The target was holo-[acyl-carrier-protein] synthase: MAIGVDIEDIERFKGKSEDFFNRVFTDLELEYCFKYSKPESHLAARFCAKEAVVKALTALDIENVSYKDIEVFHNEKHCPQIRILKPIDKNIIFQLSLSHDRTKAIAFVTAQEQ

The starting nanobody, numbered sequentially rather than by an antibody scheme, was: EVQLVESGGGLVQPGGSLRLSCAASGFTFSYGFMSWVRQAPGKGLEWVATISLRLGTTDYVDSVKGRFTISRDNAKKSLYLQMNSLRAEDTAVYYCAKAYGRDLPNASRGQGTLVTVSS

Structure prediction before any mutation:
Amino acid sequence: MAIGVDIEDIERFKGKSEDFFNRVFTDLELEYCFKYSKPESHLAARFCAKEAVVKALTALDIENVSYKDIEVFHNEKHCPQIRILKPIDKNIIFQLSLSHDRTKAIAFVTAQEQ
Amino acid sequence: EVQLVESGGGLVQPGGSLRLSCAASGFTFSYGFMSWVRQAPGKGLEWVATISLRLGTTDYVDSVKGRFTISRDNAKKSLYLQMNSLRAEDTAVYYCAKAYGRDLPNASRGQGTLVTVSS
Repeated sequence: MAIGVDIEDIERFKGKSEDFFNRVFTDLELEYCFKYSKPESHLAARFCAKEAVVKALTALDIENVSYKDIEVFHNEKHCPQIRILKPIDKNIIFQLSLSHDRTKAIAFVTAQEQ
Repeated sequence: EVQLVESGGGLVQPGGSLRLSCAASGFTFSYGFMSWVRQAPGKGLEWVATISLRLGTTDYVDSVKGRFTISRDNAKKSLYLQMNSLRAEDTAVYYCAKAYGRDLPNASRGQGTLVTVSS
């Protein structure tokens, strides 16, 4: 089992360009975040999740997975989850927890090979 | 500064058509959602339709499905509502809003455009 964690300033995500968002986030992630009047905390949390996934995958010797290959989505119970949008050689089960306060977002990820 | 200006309202007979426009400025018109809402005389705000600016996916209140079409032109920063087969109960002031679905009370919206459906 591998873990990853990341923390980010929410302020980092204010005023970012369309090009930045298109390189980092999937359409589903952008649709979710921009449902909120202040999307920055939701964007920061998803960026944290992508960073945490990269760290966890690196510990499992899995590389060349970009931010846009990593998608945060919500299951039927509205819990955030991870899926990888490109093929990887291993079956990996992810667990994800997100949190934020006024200024920071954090994500914690576990990655378990089946 | 979000600025929204509605136009295209007027007097029309039942069964007629109108096309409403909304000119938007002060925000990036390529993310998020835009909605049309309406307020009939003496009534509260009612959500009418929503469109995703990025994907173009739409949703409508049941009473207007098949009669109204929401659309946008991101290059012109414009939102539209094509209203066909108008009925007396469609009489209202129509507003565009920078909001997803039913988040009406807290959304930025314009001054509105009056649609009157009457013989």

All structures and effects on binding described here were computed by a prediction model, and none was measured experimentally.

The first step, Y31L+A107M, ranked higher than the start and became the parent sequence. The starting nanobody had no reliable placement on the target, whereas L31 in CDR1 now lay against target F21 and F34, an aromatic pair suited to a hydrophobic side chain. M107 in CDR3 made no consistent contact, although it may have contributed indirectly.

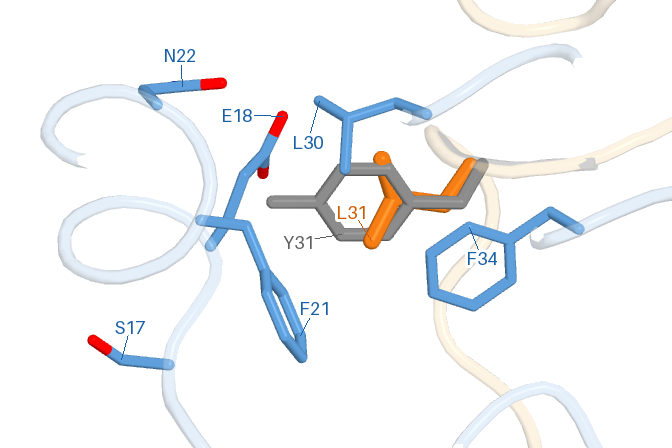
Y31L beside target F21, L30 and F34, with the old side chain gray, the new one orange and target residues blue. Only one of the repeated predictions is pictured each time, with dashes for its possible hydrogen bonds; the discussion ignores those that don't recur across predictions.

With L55G+M107A, predicted affinity fell sharply, and the parent sequence was kept. L55 in CDR2 had rested on target D27 and E31, while M107 had no regular partner. The variant could not be placed reliably, and the effects of removing the leucine and shortening the methionine could not be separated.

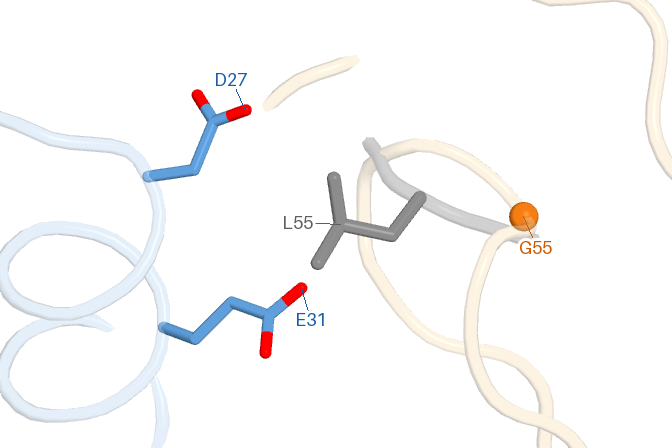
L55G with target D27 and E31.

S30H+F33D was predicted to be very harmful. In CDR1, S30 had hydrogen-bonded to target E18, and F33 had packed against target E31, F34 and K35. Replacing that ring with a short acid near a target glutamate may explain why no convincing complex remained, though histidine could also have disrupted the hydrogen bond.

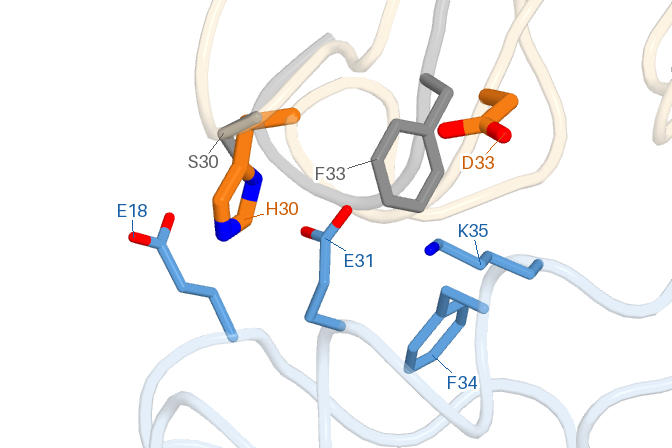
F33D and S30H with target E18, E31, F34 and K35.

L31N+S52R+Y100F ranked far lower, leaving the binding mode uncertain. Asparagine put a polar amide where L31 had met the target's two phenylalanines, and bulky arginine replaced a serine hydrogen-bonded to target E31. Both seemed more disruptive than removing the hydroxyl of binder Y100, which had leaned on target K35.

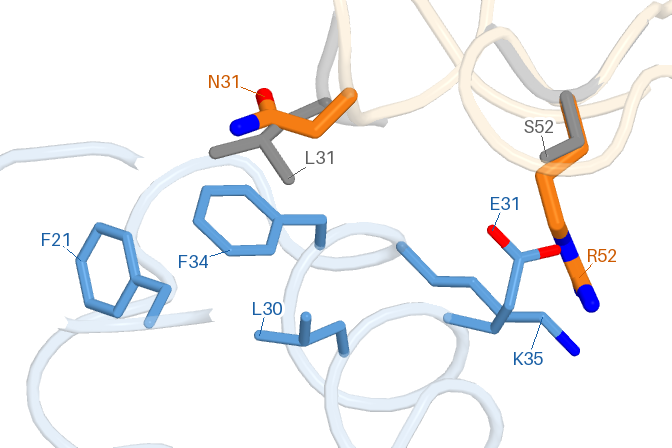
L31N and S52R, laid onto the parent's pose, with target F21, E31 and F34.

By the model, L31E+S52A+L55G was much less likely to bind. It brought a charge to target F21 and F34, removed the hydroxyl that had probably bonded to target E31, and deleted the side chain covering target D27 and E31. Any of these could account for the lack of a defined complex.

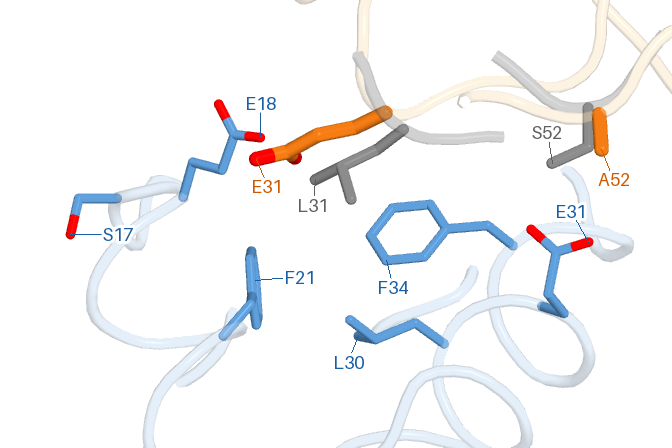
L31E and S52A, superimposed on the parent's pose, with target F21, E31 and F34.

G32L+T57N+D103E lowered predicted affinity greatly, and no dependable placement emerged. Binder G32 had only grazed target F34, as had binder T57 at target E31, and binder D103 had no stable contact. Such light contacts explained little, although leucine may have been too large for the space beside target F34.

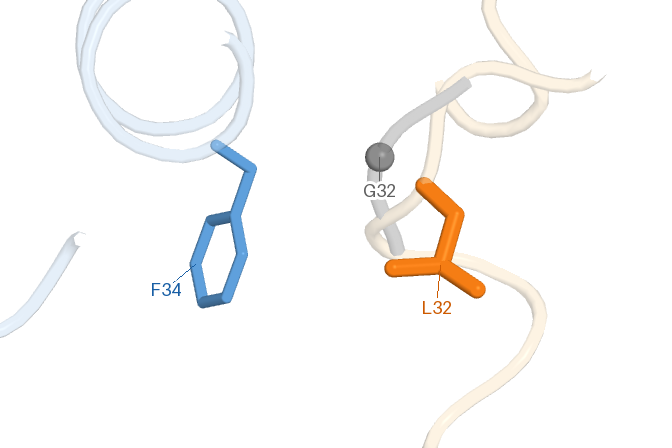
G32L next to target F34.

The step F33A+S52R+R54D ranked far lower and gave no settled complex. R54 in CDR2 had formed a salt bridge with target D27, hydrogen-bonded to target N22 and packed against target L30, so an aspartate there would probably be repelled by D27. The binder also lost its F33 ring and the serine bonded to target E31.

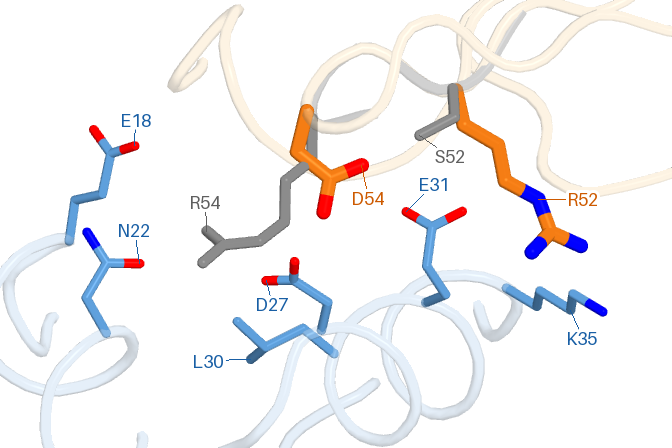
R54D and S52R, laid onto the parent's pose, with target N22, D27, L30 and E31.

L31Y+R54K was predicted to be strongly harmful. Returning tyrosine to the site facing target F21 and F34 coincided with an uncertain placement, as in the starting nanobody. Lysine preserved the charge that paired with target D27, making tyrosine the likelier cause, though neither mutation was tested alone.

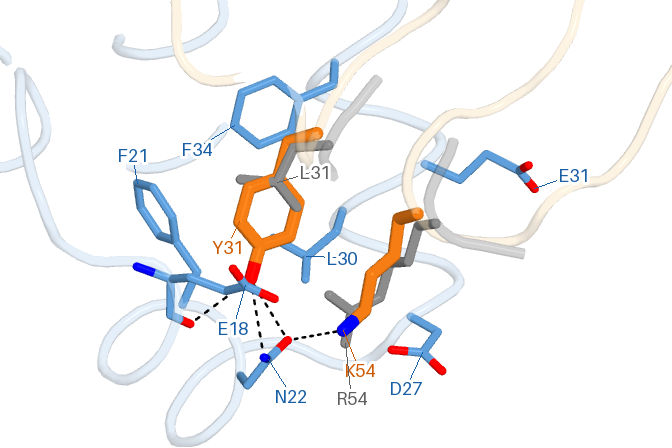
L31Y and R54K with target F21, N22, D27 and F34.

Predicted affinity rose with T28L+L53G+A99G, and all three were carried forward. Binder T28 had lacked a steady partner, whereas L28 brushed target K16, E18 and F21. Neither glycine made a lasting contact, but they may have let the loops settle differently: binder L31 reached target L30, binder S52 packed against target E31, and binder R54 gained a salt bridge to target E18 while no longer lying near the like-charged target K68.

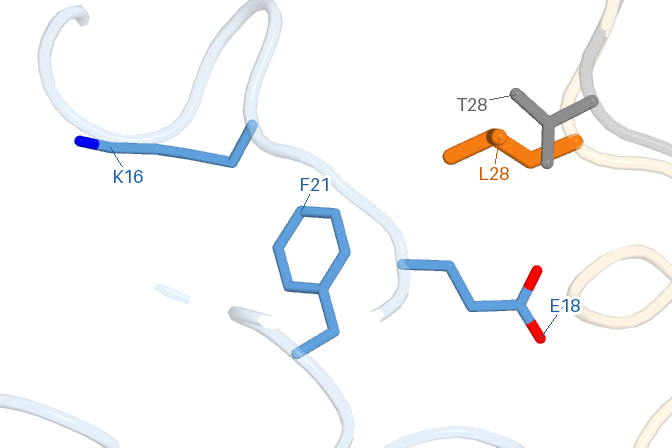
T28L with target K16, E18 and F21.

G32T+F33E ranked lower than this new parent sequence. T32 only skimmed target F34, as glycine had. E33 formed a salt bridge with target K35 and a backbone hydrogen bond with target F34, but lacked the ring's packing on target E31 and F34. The contacts just gained by binder L31, S52 and R54 also disappeared, and the new polar bonds apparently did not compensate.

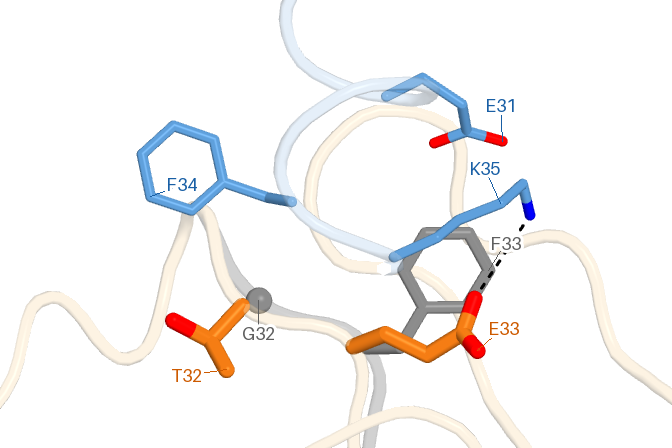
F33E and G32T with target E31, F34 and K35.

G32S+R54K was predicted to be helpful and entered the parent sequence. S32 had no consistent target contact. K54 kept arginine's interactions with target N22, D27 and L30, lost the salt bridge to target E18, and added a hydrogen bond from its backbone to target E31. Binder L31 meanwhile traded target L30 for E18. Lysine was thus acceptable here, strengthening the suspicion against tyrosine in L31Y+R54K.

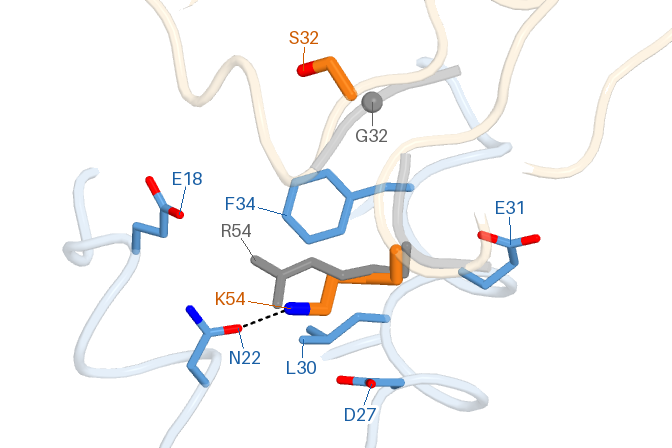
R54K and G32S with target E18, N22, D27, E31 and F34.

For L28T+L31Y+K54R, predicted affinity was far lower, and the nanobody had no clear position. Both leucines had been packed against target E18 and F21, with L31 also reaching target F34. Binder T28 and R54 had been present in well-placed earlier designs, so tyrosine again seemed the main liability.

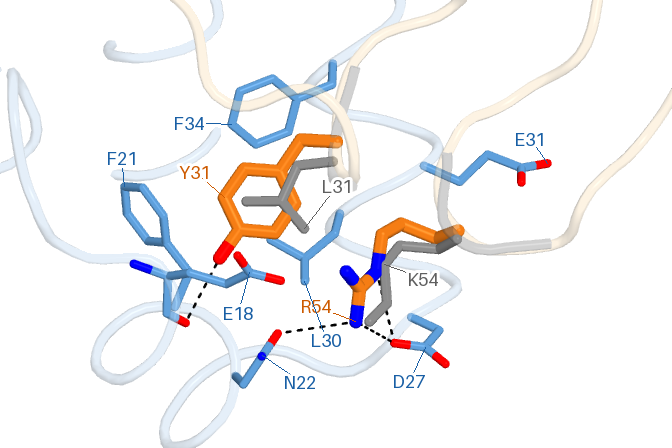
K54R and L31Y with target E18, F21, D27 and F34.

S52N+Y100S+R102E ranked higher and was adopted. S100 still packed against target K35 and added a backbone-to-backbone hydrogen bond with it, while E102 lightly touched the same lysine. Binder F33 gained a backbone bond to target F34, and binder K98 bonded to target S37. A less bulky, less positive CDR3 may have approached this stretch more easily. In exchange, N52 lost serine's hydrogen bond to target E31, and binder K54 lost its packing and its backbone bond.

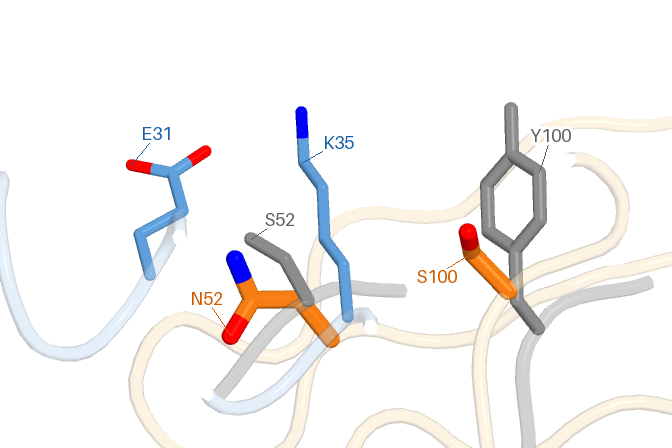
Y100S and S52N with target E31 and K35.

The model judged L28Y+S32H much less likely to bind. Y28 exchanged packing on target E18 for K16 and S17, kept target F21, and hydrogen-bonded to the K16 backbone. H32 pressed against target F34 and P39, where serine had only brushed F34. However, binder F33 stopped packing on target F34, and binder S100 on target K35, suggesting that the larger residues displaced more valuable contacts.

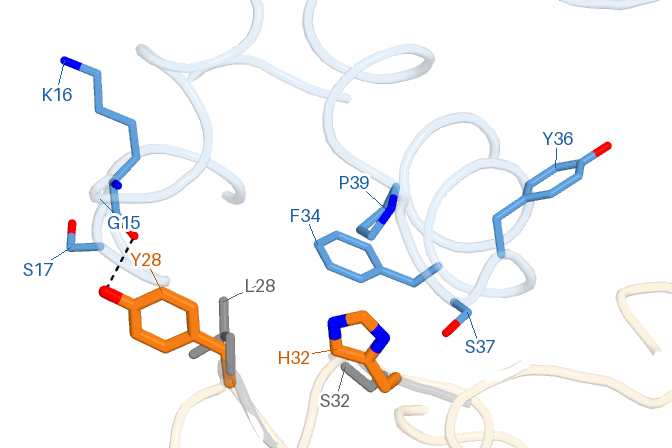
L28Y and S32H with target K16, S17, F34 and P39.

Predicted affinity fell with L28N+S30K+D103Y. N28 bonded to the backbone of target K16 but gave up leucine's packing on target E18 and F21. K30 replaced a hydrogen bond to target E18 with a salt bridge. Y103 stayed against target Y36 and hydrogen-bonded to it, but lost aspartate's bond to the target S37 backbone. The losses apparently outweighed the gains.

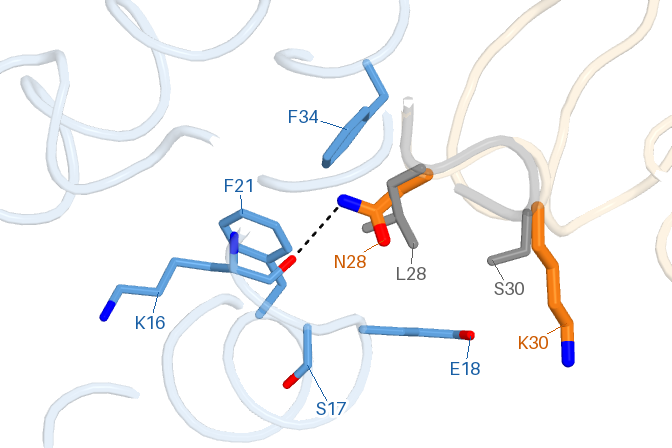
L28N and S30K with target K16, E18 and F21.

L55G+G56T+M107S raised predicted affinity and became the parent sequence. By now binder L55 scarcely reached target E31, perhaps explaining why it could be spared. G55 and T56 made no stable contacts, and S107 grazed target S37 as methionine had. Elsewhere, hydrogen bonds formed from binder N52 to target E31 and from binder D103 to target S37, while those from binder S30, K54 and the K98 backbone to target E18, N22 and S37, respectively, were lost. This exchange did not clearly explain the gain.

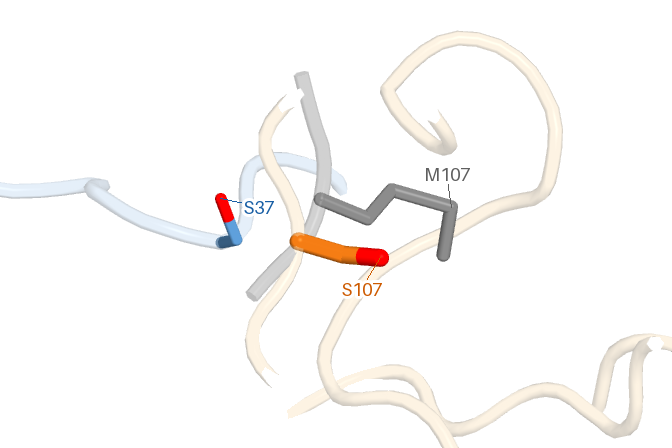
M107S beside target S37.

L28I+L31Y+F33E ranked far lower. I28 and Y31 kept the leucines' packing partners, and Y31 added a hydrogen bond to target N22. E33 retained its backbone bond but no longer packed on target E31 or F34. Binder K54 also lost its salt bridge to target D27, and binder S100 its packing on target K35. Losing the F33 ring was a plausible cause, though tyrosine may have shared the blame.

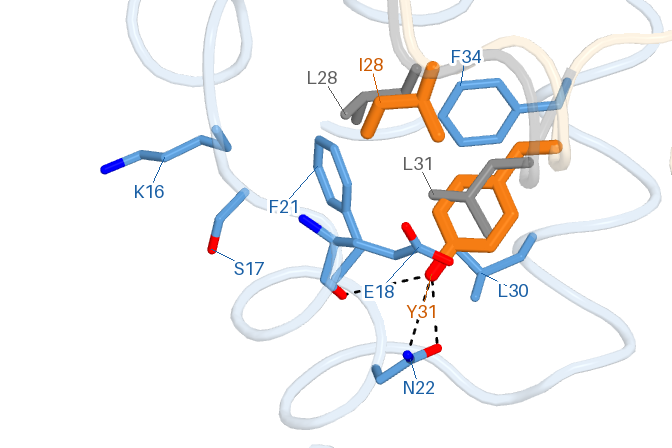
L31Y and L28I with target E18, F21, N22 and F34.

L28R+S32K+N106L was predicted to be highly harmful, with no trustworthy placement. L28 had covered target E18 and F21, while binder S32 and N106 had only marginal contact with target F34 and S37, respectively. Two long, charged side chains probably suited the edges of the aromatic patch poorly.

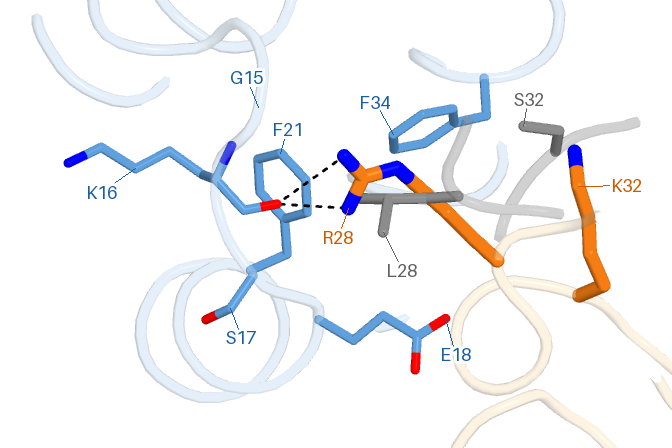
L28R and S32K with target K16, E18, F21 and F34.

With F33I+G99N+N106R, predicted affinity fell steeply and the complex became ill-defined. Branched isoleucine may not have reproduced the flat ring's fit against target E31, F34 and K35. Alternatively, added bulk in CDR3 could have crowded the target, since G99 had skirted target K35, Y36 and S37, and N106 had lain near S37.

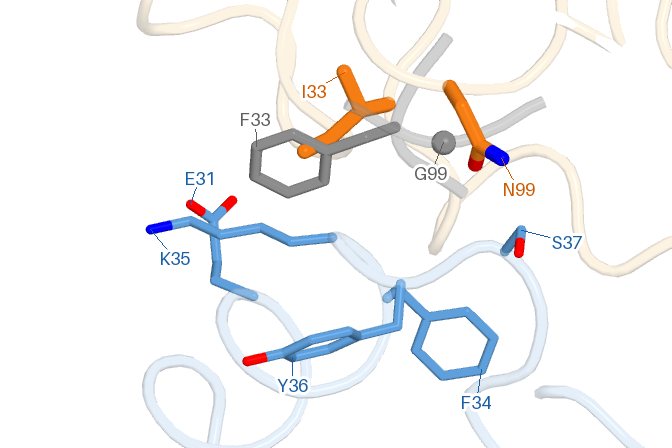
F33I and G99N with target E31, F34, K35, Y36 and S37.

The best design overall came from the L55G+G56T+M107S step, ranked far higher than the start and had a confidently predicted interface. It carried T28L+Y31L+G32S+S52N+L53G+R54K+L55G+G56T+A99G+Y100S+R102E+A107S.

Its sequence was: EVQLVESGGGLVQPGGSLRLSCAASGFLFSLSFMSWVRQAPGKGLEWVATINGKGTTTDYVDSVKGRFTISRDNAKKSLYLQMNSLRAEDTAVYYCAKGSGEDLPNSSRGQGTLVTVSS

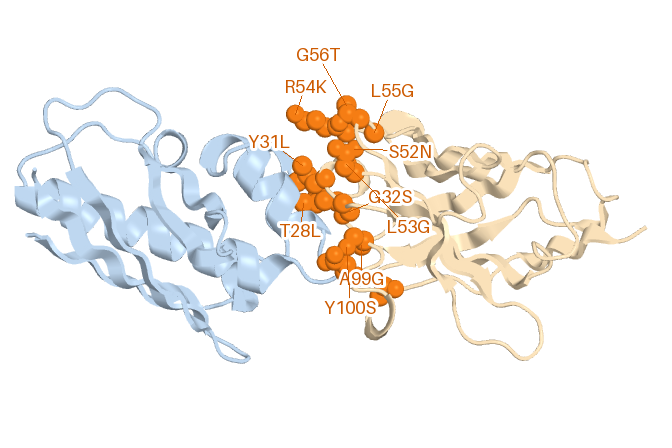
The final complex, with the target pale blue, the binder pale orange and side chains that differ from the start as orange spheres.

The predictions favored a hydrophobic CDR1 over the target's aromatic patch: leucine at 28 against target E18 and F21, leucine at 31 against these and F34, and phenylalanine at 33 against target E31, F34 and K35. In CDR2, they favored a compact hydrogen-bonding residue at 52 for target E31 and a positive charge at 54 for target D27. In CDR3, the preferred arrangement had small residues at 99 and 100, with S100 bonding to the target K35 backbone, K98 and D103 bonding to target S37, and D103 resting on target Y36.

Because mutations always came in groups, these individual preferences remained inferences. The predictions disfavored variants with tyrosine or polar residues at binder position 31, anything larger than serine at 32, loss of the ring at 33, arginine at 52 or an acid at 54. Extra hydrogen bonds and salt bridges did not raise predicted affinity when they came at the cost of CDR1 packing on target F21 or F34.